Antibody Fv variants against the lineage-specific thermal regulator protein

The target is the bacterial lineage-specific thermal regulator protein: MAKSPAPALLQGTLDLLILHALQRGSLHGYAIAQTIHLLSDEVLRVEEGSLYPALYRLELDGAIAATWGLSENNRKAKYYELTRHGRRVLAAQHDTWTRLSMAVGRVLANQP

The starting Fv, numbered sequentially along each chain: VH: EVQLVQSGAEVKKPGSSVKVSCKASGYTFTDYYMHWVRQAPGQGLEWIGEINAKDDKTNYNQKFKDRATLTVDKSTSTAYMELSSLRSEDTAVYYCAREFIDPDKIDGLDIWGQGTLVTVSS VL: DIQMTQSPSSVSASVGDRVTITCKASQGIYKNLAWYQQKPGKSPKLLIYAAGNLYSGVPSRFSDSGSGTDFTLTISSLQPEDFATYFCQQTYMDTLTFGGGTKVEIK

Computed backbone of the complex, before any changes:
Amino acid sequence: MAKSPAPALLQGTLDLLILHALQRGSLHGYAIAQTIHLLSDEVLRVEEGSLYPALYRLELDGAIAATWGLSENNRKAKYYELTRHGRRVLAAQHDTWTRLSMAVGRVLANQP
Amino acid sequence: EVQLVQSGAEVKKPGSSVKVSCKASGYTFTDYYMHWVRQAPGQGLEWIGEINAKDDKTNYNQKFKDRATLTVDKSTSTAYMELSSLRSEDTAVYYCAREFIDPDKIDGLDIWGQGTLVTVSS
Amino acid sequence: DIQMTQSPSSVSASVGDRVTITCKASQGIYKNLAWYQQKPGKSPKLLIYAAGNLYSGVPSRFSDSGSGTDFTLTISSLQPEDFATYFCQQTYMDTLTFGGGTKVEIK
């Protein structure tokens, strides 16, 4: 029963998508998930149970920085932005993904 | 040996542009980011921006983004910095510098060009 | 942007002295700090990267300490070739920023 939701993310791809979403500036966690959802033409939904552990790990690795700021409603919100290390990680992961997706595509296009 | 050799000193009038070159040798040019940093006489260091020699992606200090243009020519292993709408306060020594890469997540500028003095005066 | 505040702006010292220079970041940068030496008329030279890592070829009398916001460069026994200006630089965020410099002069 129950159709599975949107396609599951491949191992390691959530980090790539988070880093990509942060390229233009700082975002709070909800905005990161919203950006991934929108850019995937609403195919990918990143749940809080996956998102915040990944954000925590990326922060520990030094790839993103967290600062506290005020929302429009004068409430505290944790904003994330890429560090310099994060931009280097994004570039490397993007390159790896491009090579992987092309290689997989070649396998699928060739007859066994 | 790893070297960055810059073009010679320039004297420019206000409102004009300058393009400084930085020729790299002794390493694989496309494996490294190139940075540009300036130093006004008697003052500290000010970062202008960086360019990834592999894919030409740039990141600029916001102060310069409307006037600075960073480019590379991979065939000659040469980086360029162009600064337009020059003013007297743009008088400085302009440096190119290579980003140091350590296996860990480390940025630093380990190889610097000799500097190019750009003087802006009427 | 992350502001980097160096102190003192200058120090007079003799050969053999222990010299310390401080650098304070306007926000936490973990260990993402580099130190440079610059002699008059010359380009800067990298001394230390990632707070605590001595660049290849740099004498062991140079060291640093700190993390977060407060950092110190130490020259354990000043040599004649160490009279120069020293800059810190944060390497944490996209816009790189340098401290204002500390000139180490002969007393």

All structures and outcomes here are computed predictions, with no binding measurements behind them.

1. Heavy-chain K105->L, in CDR-H3, is predicted to be deleterious. The lysine has no lasting contact with the target, yet with leucine the Fv can no longer be placed reliably, so the contacts do not explain the result. The starting design remains the incumbent.

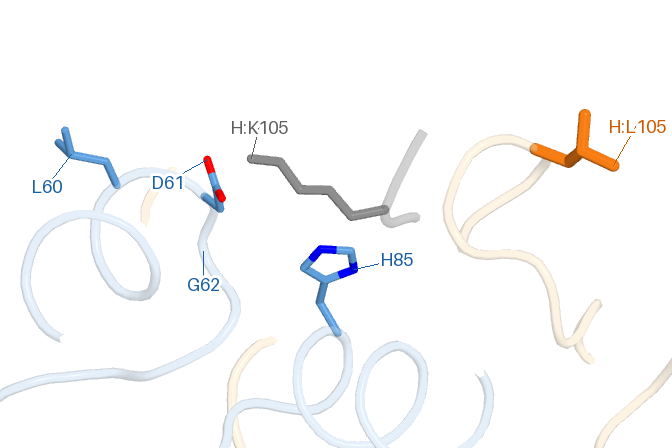
Heavy-chain K105->L overlaid on the incumbent's pose near target L60, D61, G62 and H85, with the old side chain gray, the new one orange and target residues blue. Throughout, dashed lines are the polar contacts of just the one model drawn; only those that persist from model to model count as bonds in the text.

2. Light-chain Y30->M and D94->Y, made together, are expected to help. In CDR-L1, Y30 only grazes target E59, whereas methionine rests against target G62, a loop glycine that leaves the backbone accessible. In CDR-L3, tyrosine gives up the aspartate's salt bridge to target R87 but lies against both R84 and R87, and aromatic rings generally sit well on arginine. The added packing may outweigh the lost charge pair, though neither swap can be credited alone. Both are carried forward.

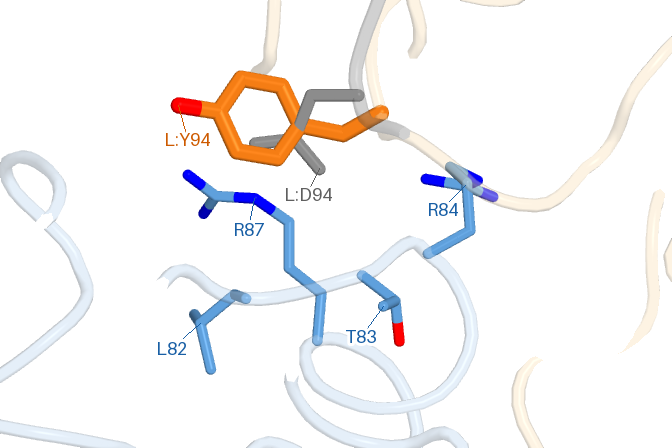
Light-chain D94->Y beside target L82, T83, R84 and R87.

3. Light-chain M30->R is predicted to be neutral. Arginine keeps the contact with target G62 and adds a hydrogen bond to the backbone of target L60, while light-chain Y94 gains a backbone hydrogen bond to target R84. These bring no evident benefit, which suggests that a long, flexible side chain reaching G62 is enough. The incumbent keeps M30.

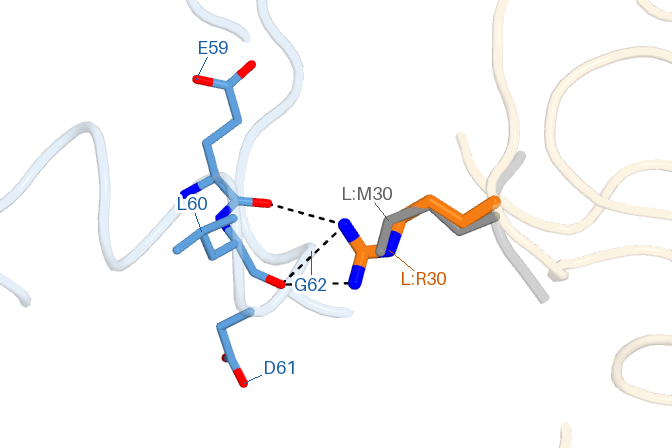
Light-chain M30->R with target E59, L60, D61 and G62.

4. Light-chain M93->G is expected to hurt badly. The methionine lies across target E81 and T83, where a strand runs into a loop, and without it the complex has no dependable predicted arrangement. Glycine removes that packing surface and may also loosen CDR-L3, whose neighboring residues hold target R84. M93 stays.

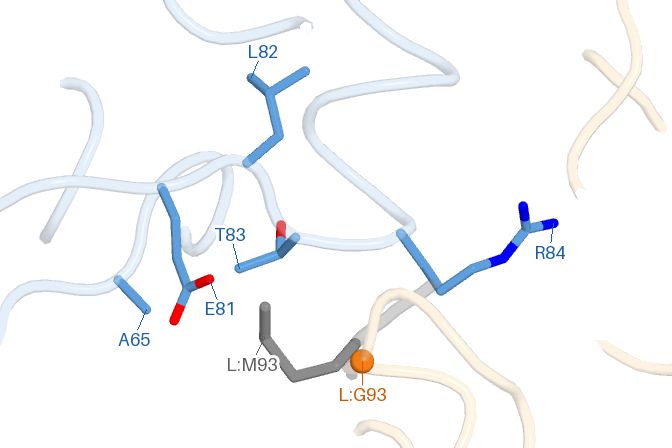
Light-chain M93->G overlaid on the incumbent's pose, with target A65, E81, L82, T83 and R84.

5. The design with heavy-chain F100->D is predicted to benefit from the swap. Both residues hydrogen-bond to target R88 through their backbone, so the direct contact is unchanged, but heavy-chain D107 gains a salt bridge to target R84. Plausibly, an acid suits this arginine-rich helix better than a phenyl ring that finds no target surface to cover. This design becomes the incumbent.

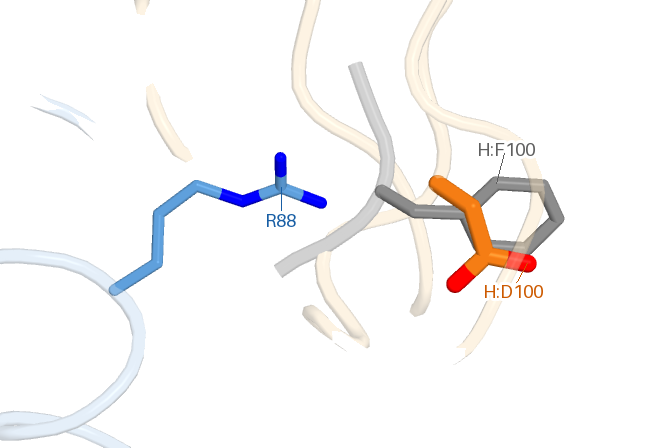
Heavy-chain F100->D next to target R88.

6. For light-chain Y94->T, the predicted effect is deleterious. Threonine hydrogen-bonds to target R87 and, through its backbone, to R84, but the ring's packing against these arginines is gone. So is the salt bridge from heavy-chain D107 to R84. Polar contacts from a small residue seem a poor substitute for the tyrosine's broad face, and Y94 is retained.

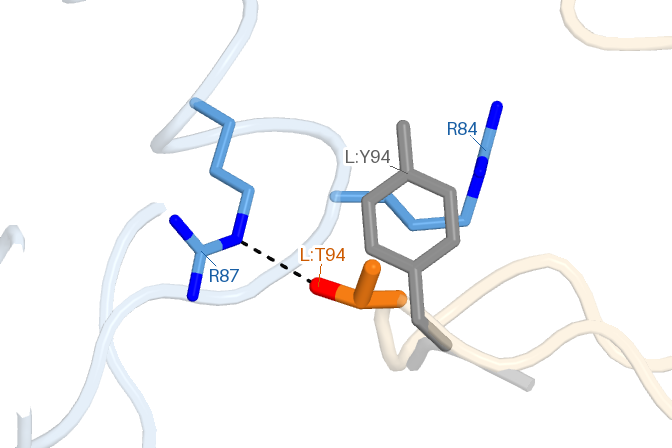
Light-chain Y94->T with target R84 and R87.

7. Pairing light-chain Y92->N with L96->Q is expected to hurt severely. In the incumbent, Y92 leans on target T83 and makes a backbone-to-backbone hydrogen bond with target R84, while L96 presses against that arginine. With polar amides at both positions, the Fv cannot be positioned with any certainty. Lost nonpolar packing is a likely cause, but the blame cannot be divided between the swaps. Neither is kept.

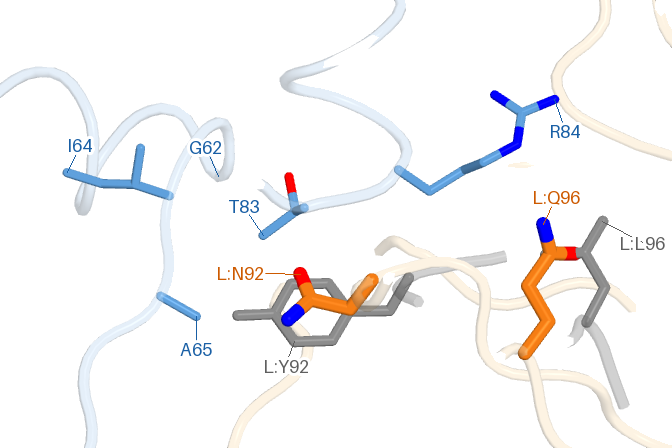
Light-chain Y92->N and L96->Q near target G62, I64, A65, T83 and R84.

8. Light-chain M30->T is predicted to be deleterious. Methionine reaches target G62, whereas the short, branched threonine makes no persistent contact. Since arginine also reaches G62 and does about as well as methionine, length and flexibility appear to matter more here than charge. The incumbent stands.

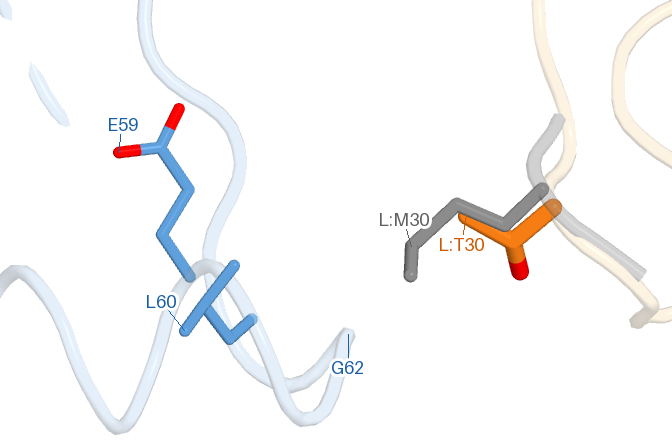
Light-chain M30->T alongside target E59, L60 and G62.

9. On its own, light-chain Y92->D is predicted to be strongly deleterious. The tyrosine's contacts with target T83 and R84 give way to a complex too uncertain to interpret. Aspartate could in principle make the same backbone hydrogen bond, so the ring may be what seats that backbone against the target. Y92 is kept.

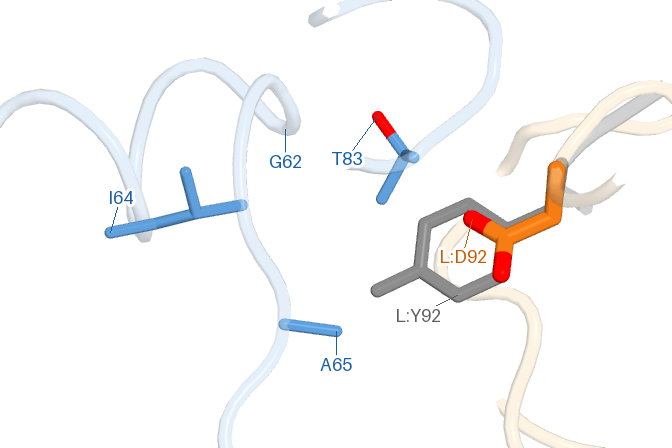
Light-chain Y92->D with target G62, I64, A65 and T83.

10. Heavy-chain E99->W together with light-chain Y92->N is expected to hurt greatly. E99 forms salt bridges with target R84 and R88, which a bulky, neutral tryptophan cannot replace, and asparagine again removes the ring that covers target T83. No trustworthy placement of the Fv emerges. Because losing Y92 can be very costly by itself, this design does not tell us what E99 is worth. Both swaps are dropped.

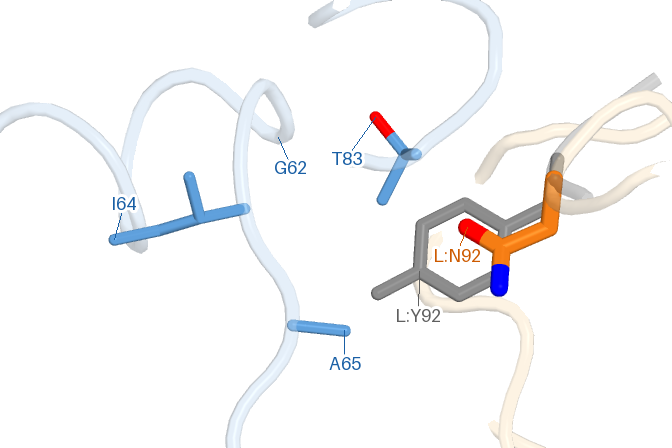
Light-chain Y92->N near target G62, I64, A65 and T83.

11. Combining heavy-chain D102->F with light-chain Y94->W is predicted to be highly deleterious. F102 keeps the backbone hydrogen bond to target R88. W94 lies against target L82 and R87 and hydrogen-bonds to the L82 backbone, but holds R84 only through its own backbone. Heavy-chain Y33 and E50 pick up contacts with R87, while heavy-chain D107 loses its salt bridges to R84 and R88 and light-chain M93 comes off target T83. The new contacts apparently fail to repay these losses, and either swap could be responsible. The incumbent is unchanged.

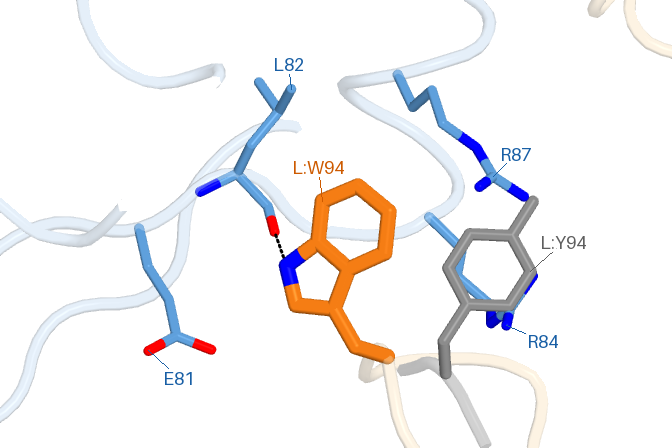
Light-chain Y94->W among target E81, L82, R84 and R87.

12. Heavy-chain P103->V is expected to help. Proline touches only target R88, while valine fits against both H85 and R88, about one helical turn apart. Wider nonpolar coverage of the helix may explain the gain, as might release of proline's backbone constraint. The salt bridge from heavy-chain D107 to target R84 disappears, so it seems dispensable. V103 joins the incumbent.

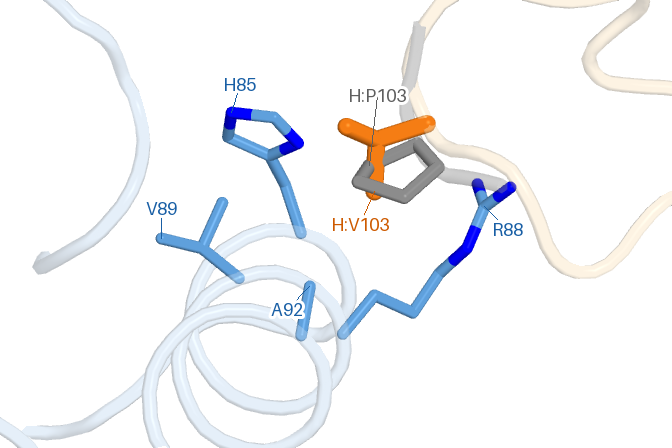
Heavy-chain P103->V with target H85, R88, V89 and A92.

13. Light-chain Y92->I and L96->I are jointly predicted to be very deleterious. In the incumbent, Y92 covers target A65 and T83, and L96 abuts target R84; with the isoleucines, the Fv has no well-defined position on the target. Hydrophobicity alone is apparently insufficient, and shape probably matters at one or both sites. Neither swap is carried forward.

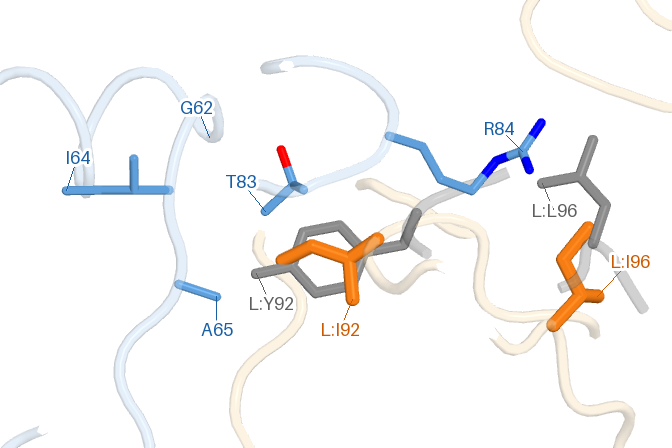
Light-chain Y92->I and L96->I beside target G62, I64, A65, T83 and R84.

14. Heavy-chain E50->V, in CDR-H2, is expected to hurt. The glutamate forms a salt bridge with target R84, whereas valine has no stable partner on the target. Light-chain Y94 also loses its hydrogen bond to R84. The arginine gains a salt bridge from heavy-chain D107 and a backbone hydrogen bond from light-chain T91, but these seem not to compensate. E50 stays.

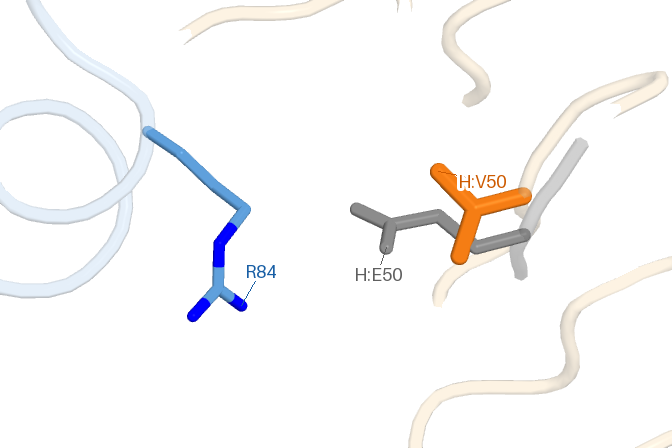
Heavy-chain E50->V next to target R84.

The best design overall is design 12, which carries heavy-chain F100->D and P103->V with light-chain Y30->M and D94->Y. Together these swaps are expected to help greatly relative to the start, although confidence in the predicted interface is only moderate.

Its sequence: VH: EVQLVQSGAEVKKPGSSVKVSCKASGYTFTDYYMHWVRQAPGQGLEWIGEINAKDDKTNYNQKFKDRATLTVDKSTSTAYMELSSLRSEDTAVYYCAREDIDVDKIDGLDIWGQGTLVTVSS VL: DIQMTQSPSSVSASVGDRVTITCKASQGIMKNLAWYQQKPGKSPKLLIYAAGNLYSGVPSRFSDSGSGTDFTLTISSLQPEDFATYFCQQTYMYTLTFGGGTKVEIK

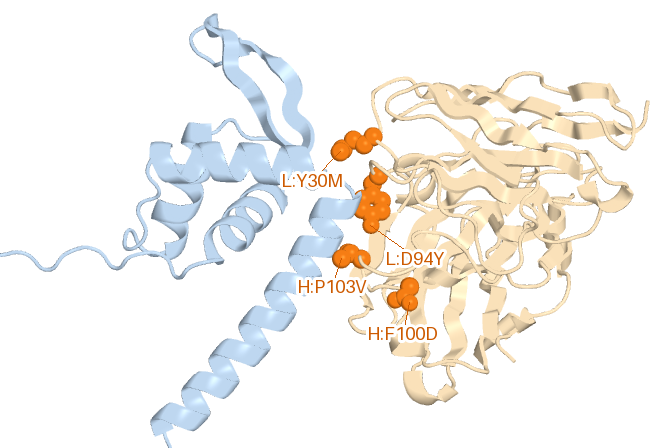
The whole final complex, with the target pale blue, the Fv pale orange and the side chains that differ from the start as orange spheres.

The predictions favor a binder that surrounds target R84, R87 and R88 with acids and close packing. The heavy chain supplies the charge: E50 pairs with R84, E99 with R84 and R88, and D107 with R88, though of these acids only E50 is tested alone. The backbone of heavy-chain residues 100 to 102 also holds R88. Aspartate is preferred to phenylalanine at heavy-chain 100, and valine, which reaches target H85, to proline at 103.

The light chain supplies most of the packing. The favored residues are Y92 over target A65 and T83, M93 across E81 and T83, Y94 against R84 and R87, and L96 against R84, although L96 is never varied alone. Light-chain position 30 does best with a long, flexible side chain that reaches target G62, either methionine or arginine.

The predictions argue most strongly against giving up the ring of light-chain Y92 or reducing light-chain M93 to glycine. They also disfavor threonine at light-chain 30 or 94, valine at heavy-chain 50, leucine at heavy-chain 105, and heavy-chain F102 combined with light-chain W94. New contacts at the edge of the site are not expected to help if they come at the expense of the packing and charge pairing around target R84 and R88.